The nanobody in this study covers a mixed surface of helices and β-strands on its target, a DSBA-like thioredoxin domain-containing protein. The patch combines greasy, aromatic, polar and charged side chains.

Target sequence: MTFIYISDPICGWCYGFTPVVQALQQQHPDITFEVLSGGMITGENRYPIERMEQYILKAHQQVEEMTGIQFGKAFLDGLLLSKTYLLDSEKPSIAITVFKQLQPANAVDFVHDIQVAFNYDGKSLNDDATYRELAIKYGLDPDVFVIAMQGEDARYATNQEFAQVQSWGITGFPAAVLATDKQYYLIARGFTTSEDLEARIQNILKEEAAAQ

Starting nanobody: EVQLVESGGGLVQPGGSLRLSCAASGFTLFFAIIAWFRQAPGKEREGVSGIRVGSGSTYYADSVKGRFTISSDNAKNTVYLQMNSLRPEDTAVYYCARGWGIPSLALRPEFVDYWGKGTLVTVSS

Here is the predicted structure of the unmutated complex.
Amino acid sequence: MTFIYISDPICGWCYGFTPVVQALQQQHPDITFEVLSGGMITGENRYPIERMEQYILKAHQQVEEMTGIQFGKAFLDGLLLSKTYLLDSEKPSIAITVFKQLQPANAVDFVHDIQVAFNYDGKSLNDDATYRELAIKYGLDPDVFVIAMQGEDARYATNQEFAQVQSWGITGFPAAVLATDKQYYLIARGFTTSEDLEARIQNILKEEAAAQ
Amino acid sequence: EVQLVESGGGLVQPGGSLRLSCAASGFTLFFAIIAWFRQAPGKEREGVSGIRVGSGSTYYADSVKGRFTISSDNAKNTVYLQMNSLRPEDTAVYYCARGWGIPSLALRPEFVDYWGKGTLVTVSS
């Protein structure tokens, strides 16, 4: 049975949701946890952060209130106000794709560290330096990691994940899918609490057992 | 050019073993998921086993668990399916397939982006 976390690295609600997924993973060593990148802002749809400035200044408070996560001063007073920082989901998603091939069991934690680097530490997700620091944290060679991120194969594999998420009709993030031996269930559409996720998983298991 | 070339099919008696190979070219396996599918006469193509090559994570259909083992050799750019305790019901054309994302998705035909030509396995007494 697989819990599929569908995330975007620059999505503020995903930043607030990833700790819920981390907690669920710790409670369920019997469940496989996987991450798919959704591709919220890519290609021709990229734009400067200034376009989202007023929205984020208001929305981050709602995220903090609902989830308990904190946005950092370095982000709110720094990167958010930079005017020209280009919002781009692709590069951080490629980092997650590379990381998953190396330490798949730590993938959810790595997703959260990217989100912390952006939303708390106010670090650029467009800069190789951010990914060098993250690689070091996980005992990976920072130069080898960044070189792997630059490869055509890594980019292609990442774009295939975006296409898979789109084929499910998932257009908002975060999302979560539970894959059983029998079928796939959309168990989260937007932020969802740990208690609600646990209840949904248990209800699915009960329903599948009754249908045997 | 992307290619997946299967080999190792043939005729085998029930209870016997075969090892299938899928040689990949035109891409590196590291980021890919490689899956084996099979299609028996008059039946739909069904997923058998998958591997996330970079991590070595594997997935198996219930019908083959404990009998089939998927593995990879990255130096040879090749994926293997070891098939043990073969039964007449395992008779099919076996296809190597490429997918992405997670192994359980790659066992669905709609998430395959490249198919091999197939190799015939016949299990007959």
């Amino acid at each position: 049975m697989t819990f599929i976390y569908i995330s975007d690295p620059i999505c503020g609600w995903c930043y607030g949701f990833t700790p819920v997924v981390q907690a669920l993973q710790q409670q369920h060593p019997d469940i496989t946890f996987e991450v798919l990148s959704g591709g919220m802002i890519t290609g021709e749809n990229r734009y400067p952060i200034e376009r989202m400035e007023q929205y984020i200044l208001k929305a981050h408070q709602q995220v903090e209130e609902m989830t308990g996560i904190q946005f950092g001063k370095a982000f709110l007073d720094g990167l958010l106000l930079s005017k020209t920082y280009l919002l781009d989901s692709e590069k951080p998603s490629i980092a997650i794709t590379v990381f998953k091939q190396l330490q798949p069991a730590n993938a959810v934690d790595f997703v959260h560290d990217i989100q912390v680097a952006f939303n708390y530490d106010g670090k650029s997700l467009n800069d190789d330096a951010t990914y060098r620091e993250l690689a070091i944290k996980y005992g990976l060679d920072p130069d080898v990691f960044v070189i792997a991120m630059q490869g055509e194969d890594a980019r292609y594999a990442t774009n295939q994940e975006f296409a898979q998420v789109q084929s499910w009709g998932i257009t908002g993030f975060p999302a979560a899918v539970l894959a059983t031996d029998k079928q796939y269930y959309l168990i989260a559409r937007g932020f969802t609490t740990s208690e609600d996720l646990e209840a949904r998983i248990q209800n699915i298991l009960k329903e599948e057992a009754a249908a045997q | 050019e992307v290619q997946l070339v299967e080999s190792g099919g043939g005729l085998v008696q029930p209870g016997g073993s075969l090892r299938l190979s899928c040689a990949a070219s035109g891409f590196t396996l590291f980021f890919a998921i490689i899956a084996w599918f099979r299609q028996a006469p008059g039946k739909e193509r069904e997923g058998v086993s998958g591997i996330r090559v970079g991590s070595g994570s594997t997935y198996y259909a219930d019908s083959v668990k404990g009998r089939f083992t998927i593995s990879s050799d990255n130096a040879k750019n090749t994926v293997y399916l070891q098939m043990n305790s073969l039964r007449p019901e395992d008779t099919a054309v076996y296809y190597c397939a490429r997918g992405w994302g997670i192994p359980s998705l790659a066992l669905r035909p709609e998430f395959v982006d490249y198919w091999g030509k197939g190799t015939l396995v016949t299990v007959s007494s």

Numbering runs sequentially along each chain, with no antibody scheme. Every structure and outcome here is computed rather than measured. Each mutant carries substitutions in the nanobody and is compared with the parent sequence, the best design up to that point.

## Mutant 1: I102H and F111T

Together, I102H and F111T in CDR3 are predicted to be strongly deleterious. In the parent, I102 rests against target strand residues I4 and E34, and F111 against the target's helical Q164. The mutant has no reliable placement, perhaps because both hydrophobic side chains become more polar.

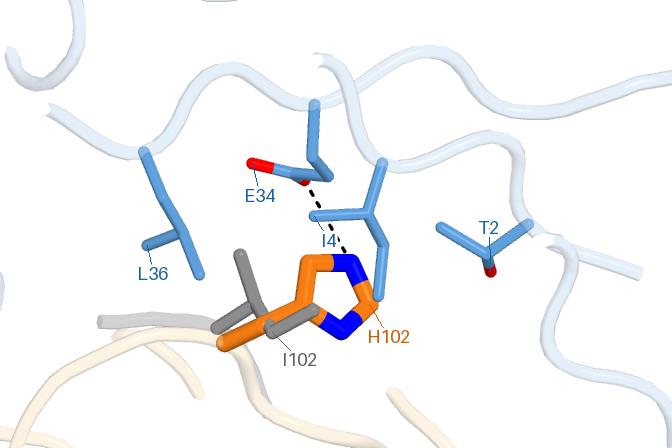
I102H near target I4 and E34, with the old side chain gray, the new one orange and target residues blue. Each close-up shows one of several predicted models, with close polar atoms joined by dashes; the text counts only contacts that most of the models share.

## Mutant 2: L105F

L105F, also in CDR3, is expected to reduce affinity sharply. Leucine nestles against the target's W168 and Y184, whereas phenylalanine yields no trustworthy complex. A larger, more rigid ring probably fits poorly beside these aromatics.

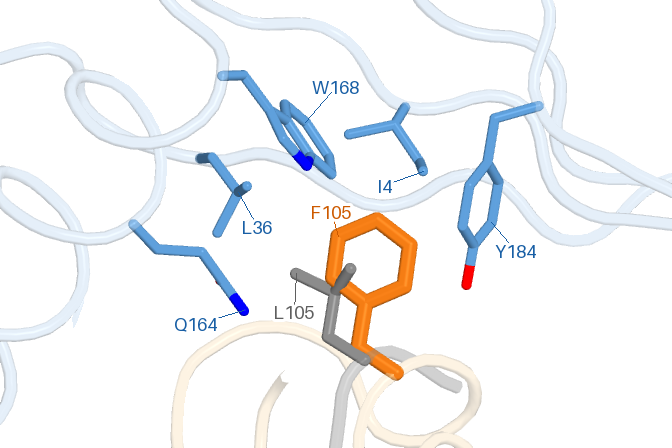
L105F with target W168 and Y184.

## Mutant 3: S104A

With S104A in CDR3, the modelled interface improves. A backbone hydrogen bond to target Y184 gives way to contact with target T2, which may suit a small methyl group. Elsewhere, nanobody R52 gains contact with target Q101, while nanobody D113 loses its hydrogen bond to target Y156. This becomes the parent sequence.

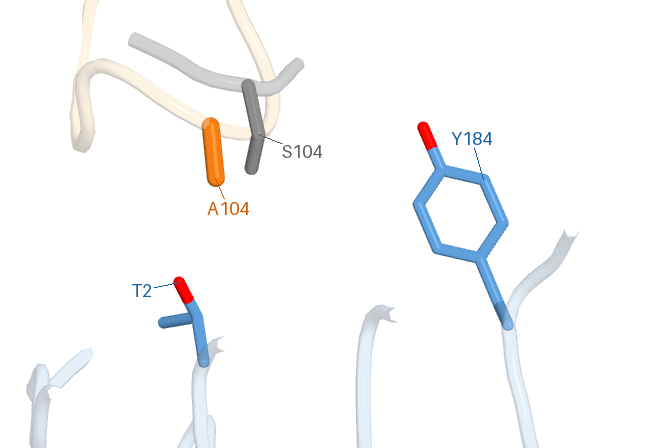
S104A with target T2 and Y184.

## Mutant 4: T28I and F30L

The CDR1 pair T28I and F30L underperforms badly in silico. T28 sits by target D153, to which it hydrogen-bonds in the starting design, and F30 lies against target Q101 and L102. No convincing binding mode remains, and either the lost hydroxyl or the lost ring could be responsible.

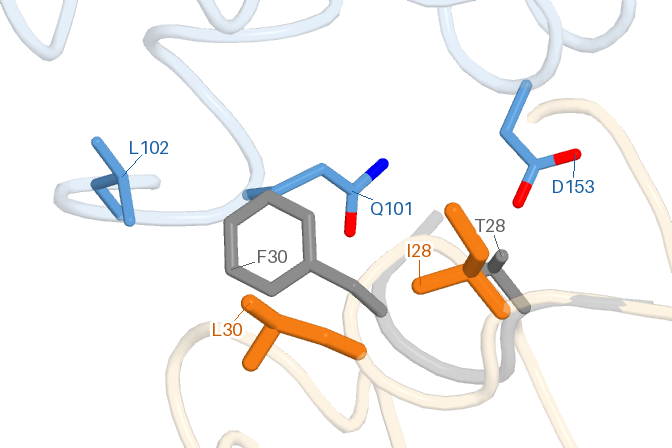
T28I and F30L with target Q101, L102 and D153.

## Mutant 5: G54A and A104Q

Combining G54A in CDR2 with A104Q is expected to enhance affinity. Alanine fills out a marginal contact with target Q101, and glutamine's long polar side chain turns simple contact with target T2 into a hydrogen bond. Nanobody D113 also regains its bond to target Y156. Both substitutions carry forward, though this mutant cannot apportion the credit.

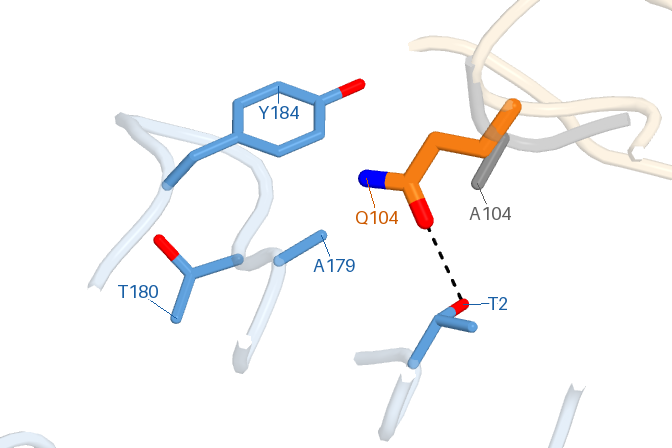
A104Q with target T2, T180 and Y184.

## Mutant 6: T28S and W100Y

T28S with W100Y outperforms the parent in silico. Serine settles against target D153, which threonine now only grazes. In CDR3, tyrosine preserves tryptophan's contacts with target Y156, A157 and Q160 and its backbone hydrogen bond to Q164, so a smaller aromatic seems sufficient. Either change could supply the gain, and both enter the parent sequence.

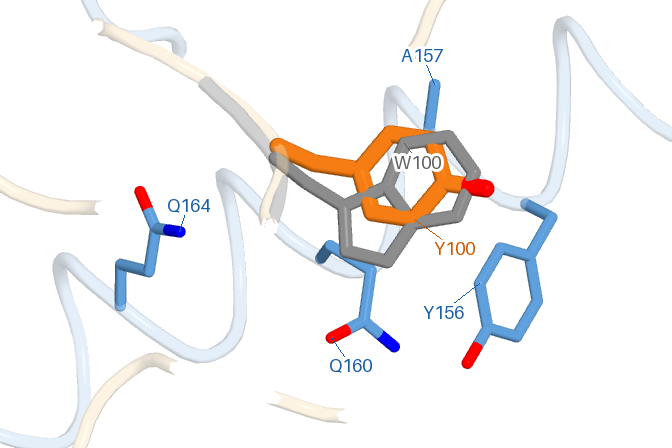
W100Y with target Y156, A157, Q160 and Q164.

## Mutant 7: A54G and S55A

The modelled interface deteriorates with A54G and S55A in CDR2. Glycine gives up most of position 54's contact with target Q101. A55 keeps serine's backbone hydrogen bond to Q101 and its contact with target P104, and even leans against Q101, so the contacts explain the decline only in part.

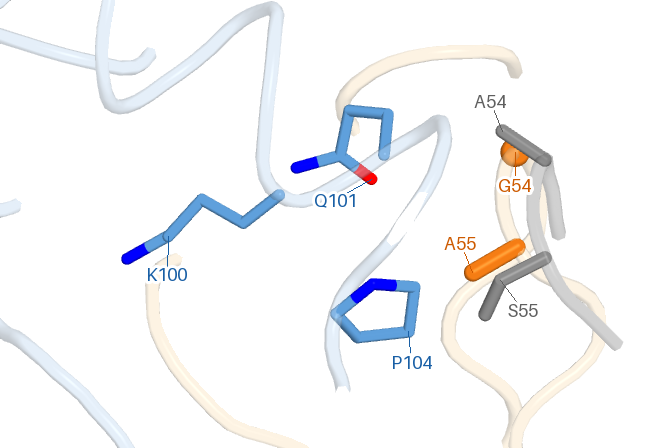
S55A and A54G with target K100, Q101 and P104.

## Mutant 8: Q104A

Reverting with Q104A is predicted to be deleterious. Alanine still touches target T2 but loses the hydrogen bond, and a new contact between nanobody L105 and target Q164 does not compensate. This isolates glutamine's benefit, plausibly its polar reach to the strand.

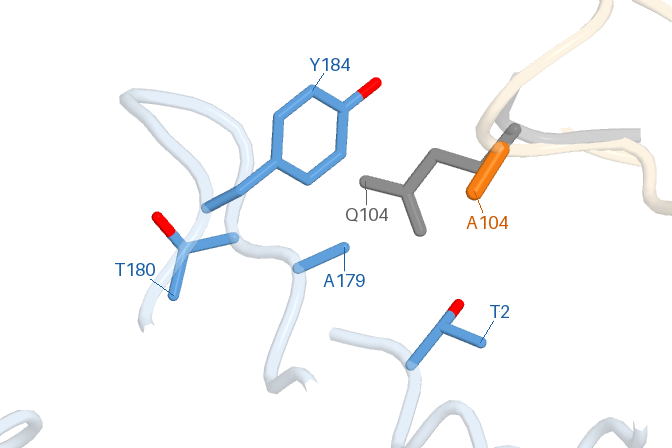
Q104A with target T2, T180 and Y184.

## Mutant 9: F111Y and D113L

F111Y and D113L in CDR3 are expected to reduce affinity greatly. The first adds a hydroxyl to the ring beside target Q164, and the second removes the carboxylate that bonds to target Y156. With no dependable structure for the mutant, their effects cannot be separated.

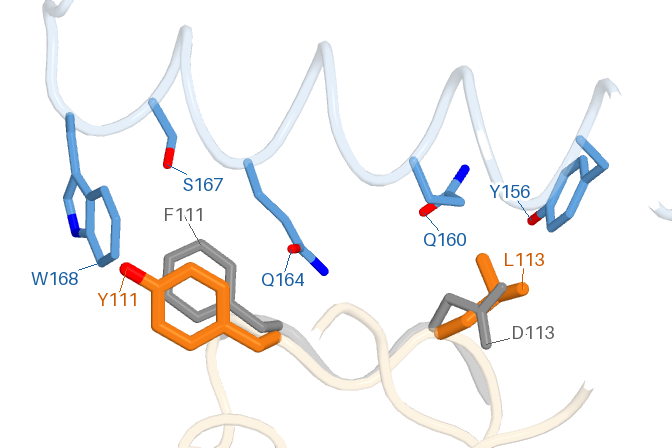
F111Y and D113L laid onto the parent's pose, with target Y156, Q160 and Q164.

## Mutant 10: Y100P and F111L

Y100P plus F111L falls far behind the parent in silico, and its placement is uncertain. Both substitutions remove rings from the target helix spanning Y156 to Q164. Proline also constrains the backbone, possibly disturbing position 100's hydrogen bond to target Q164.

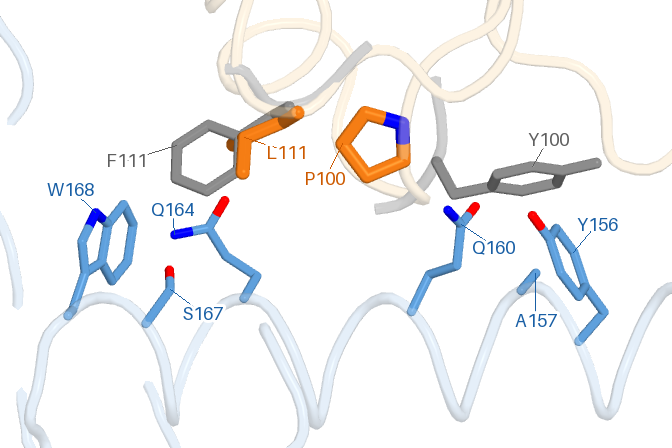
Y100P and F111L with target Y156, A157, Q160 and Q164.

## Mutant 11: A54G

On its own, A54G is predicted to be neutral, and the parent keeps alanine. Position 54 draws away from target Q101 while nanobody S55 gains contact with it, perhaps compensating. Mutant 7's decline therefore points to S55A, alone or in combination with glycine.

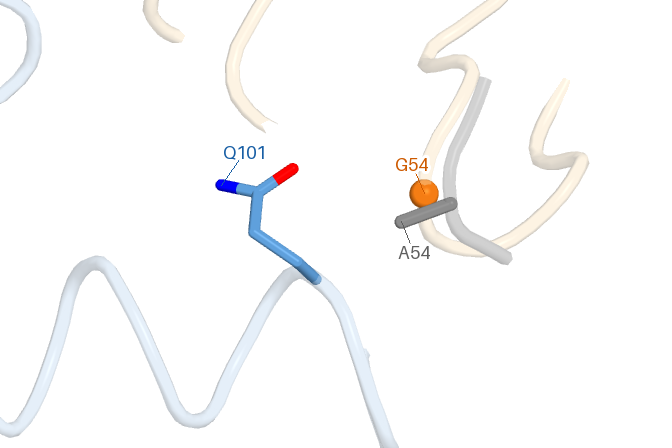
A54G with target Q101.

## Mutant 12: F31Y and G101E

F31Y in CDR1 and G101E in CDR3 are predicted to be highly deleterious, leaving no credible complex. F31 is tucked among target T97, V98, Q101, D153, A154 and A157, where an extra hydroxyl may not fit. Nanobody G101 skims target L36, K100, E161 and Q164, so glutamate could bring crowding and repulsion from E161.

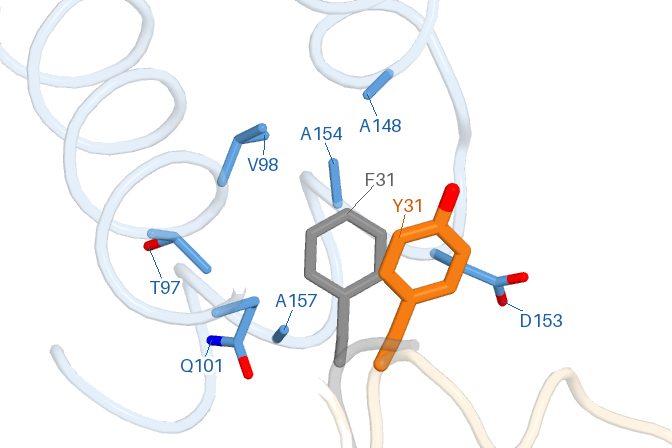
F31Y laid onto the parent's pose, with target T97, V98, Q101, D153, A154 and A157.

## Mutant 13: F30T and R52K

With F30T and the CDR2 substitution R52K, the modelled interface deteriorates severely. Threonine loses target L102 and hardly reaches target Q101. Lysine retains arginine's salt bridge to target E34, and its proximity to the like-charged K100, but loses contact with Q101. Nanobody S55's backbone bond to Q101 also disappears, suggesting that the grip on this helix matters beyond the salt bridge.

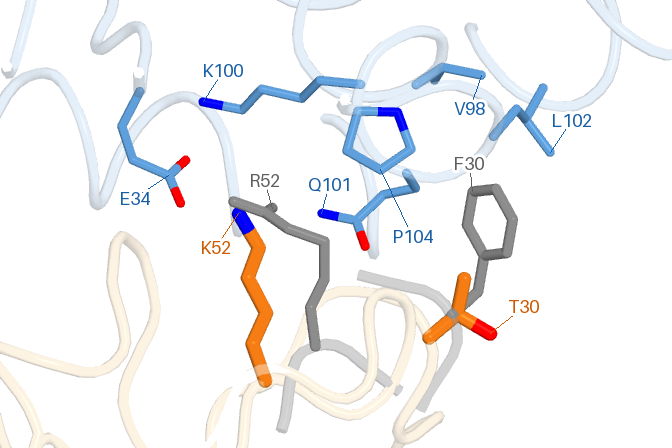
R52K and F30T with target E34, K100, Q101 and L102.

## Mutant 14: Q104T and L105M

Q104T with L105M underperforms by a wide margin in silico. Threonine still hydrogen-bonds to target T2 and adds contact with E34, but methionine finds no stable partner in place of target W168 and Y184. Nanobody R108 and E110 gain hydrogen bonds to target T180's backbone and Y184, respectively. Meanwhile, S28 leaves target D153 and Y100 loses its bond to target Q164. The new polar contacts apparently cannot offset these losses.

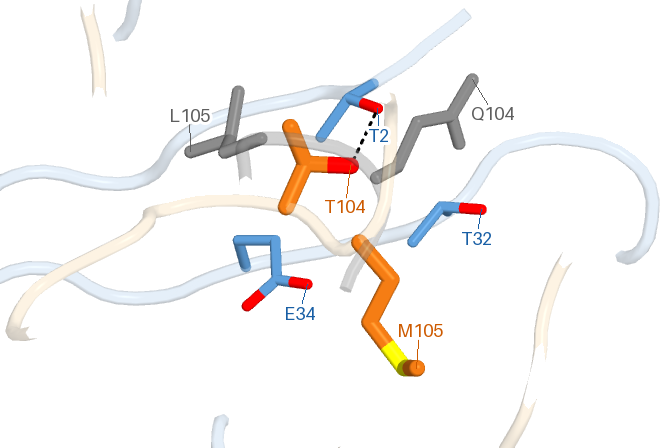
L105M and Q104T with target T2, T32 and E34, the parent laid onto the mutant's pose.

## Mutant 15: F31N and R108S

A large drop in affinity is predicted for F31N with R108S in CDR3. F31 vacates its niche between the target helices, and R108's contact with target Y184 is lost. Neither replacement engages the target consistently, probably because short polar side chains cannot cover the same surfaces.

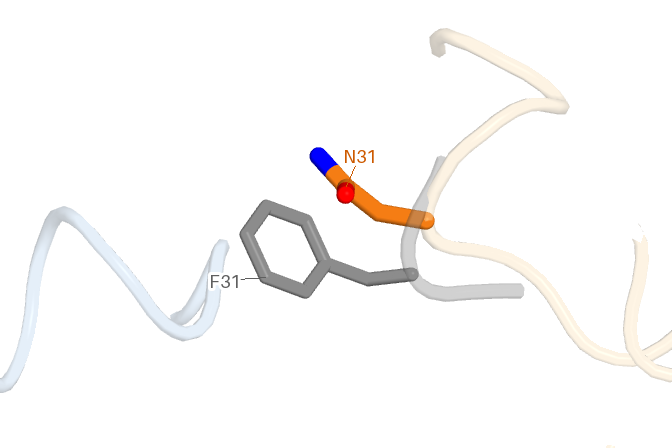
F31N with the parent laid onto the mutant's pose and no target residue close enough to draw.

## Mutant 16: A54H and D113L

A54H and D113L are predicted to be strongly deleterious, with no well-defined complex. Histidine may crowd target Q101, and leucine cannot replace aspartate's hydrogen bond to target Y156. Both mutants containing D113L fare badly, but neither isolates it, and mutant 3 improves without that bond.

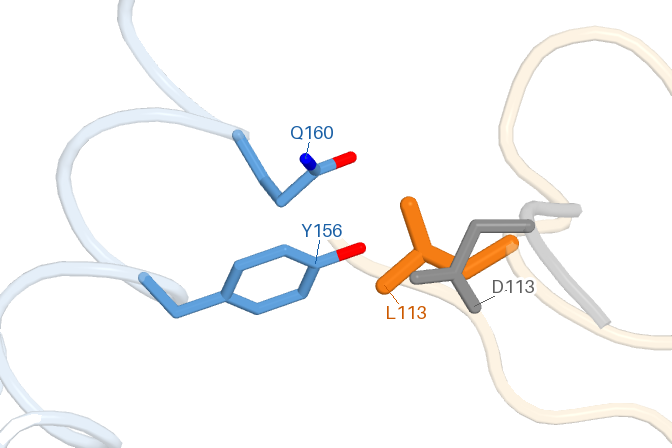
D113L laid onto the parent's pose, with target Y156 and Q160.

## What this target wants

The best design is mutant 6, which carries T28S, G54A, W100Y and S104Q relative to the start. It far outperforms the starting nanobody in silico, with a confidently modelled interface.

Final nanobody: EVQLVESGGGLVQPGGSLRLSCAASGFSLFFAIIAWFRQAPGKEREGVSGIRVASGSTYYADSVKGRFTISSDNAKNTVYLQMNSLRPEDTAVYYCARGYGIPQLALRPEFVDYWGKGTLVTVSS

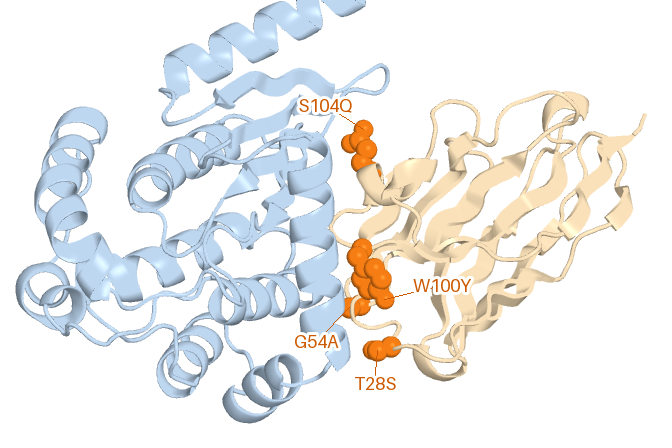
The final complex, with the target pale blue, the nanobody pale orange and changed side chains as orange spheres.

Along the target helices, the predictions favor aromatics: nanobody F30 against Q101 and L102, F31 between V98 and A157, Y100 along Y156 to Q160, and F111 beside Q164. Toward the strands they favor branched aliphatics, with I102 against target I4 and L105 against target W168 and Y184.

Around this core, the favored nanobody has Q104 bonding to target T2, R52 pairing with target E34, D113 bonding to target Y156 and R108 lying against target Y184. Positions 28, 54, 55 and 101 stay small, with serine at 28 and 55, alanine or glycine at 54, and glycine at 101.

The clearest single substitutions to avoid are phenylalanine at 105 and alanine in place of Q104. Evidence elsewhere comes mostly from paired changes, but the predictions disfavor removing the core rings, making hydrophobic contacts more polar, and adding bulk where the backbone runs close to the target.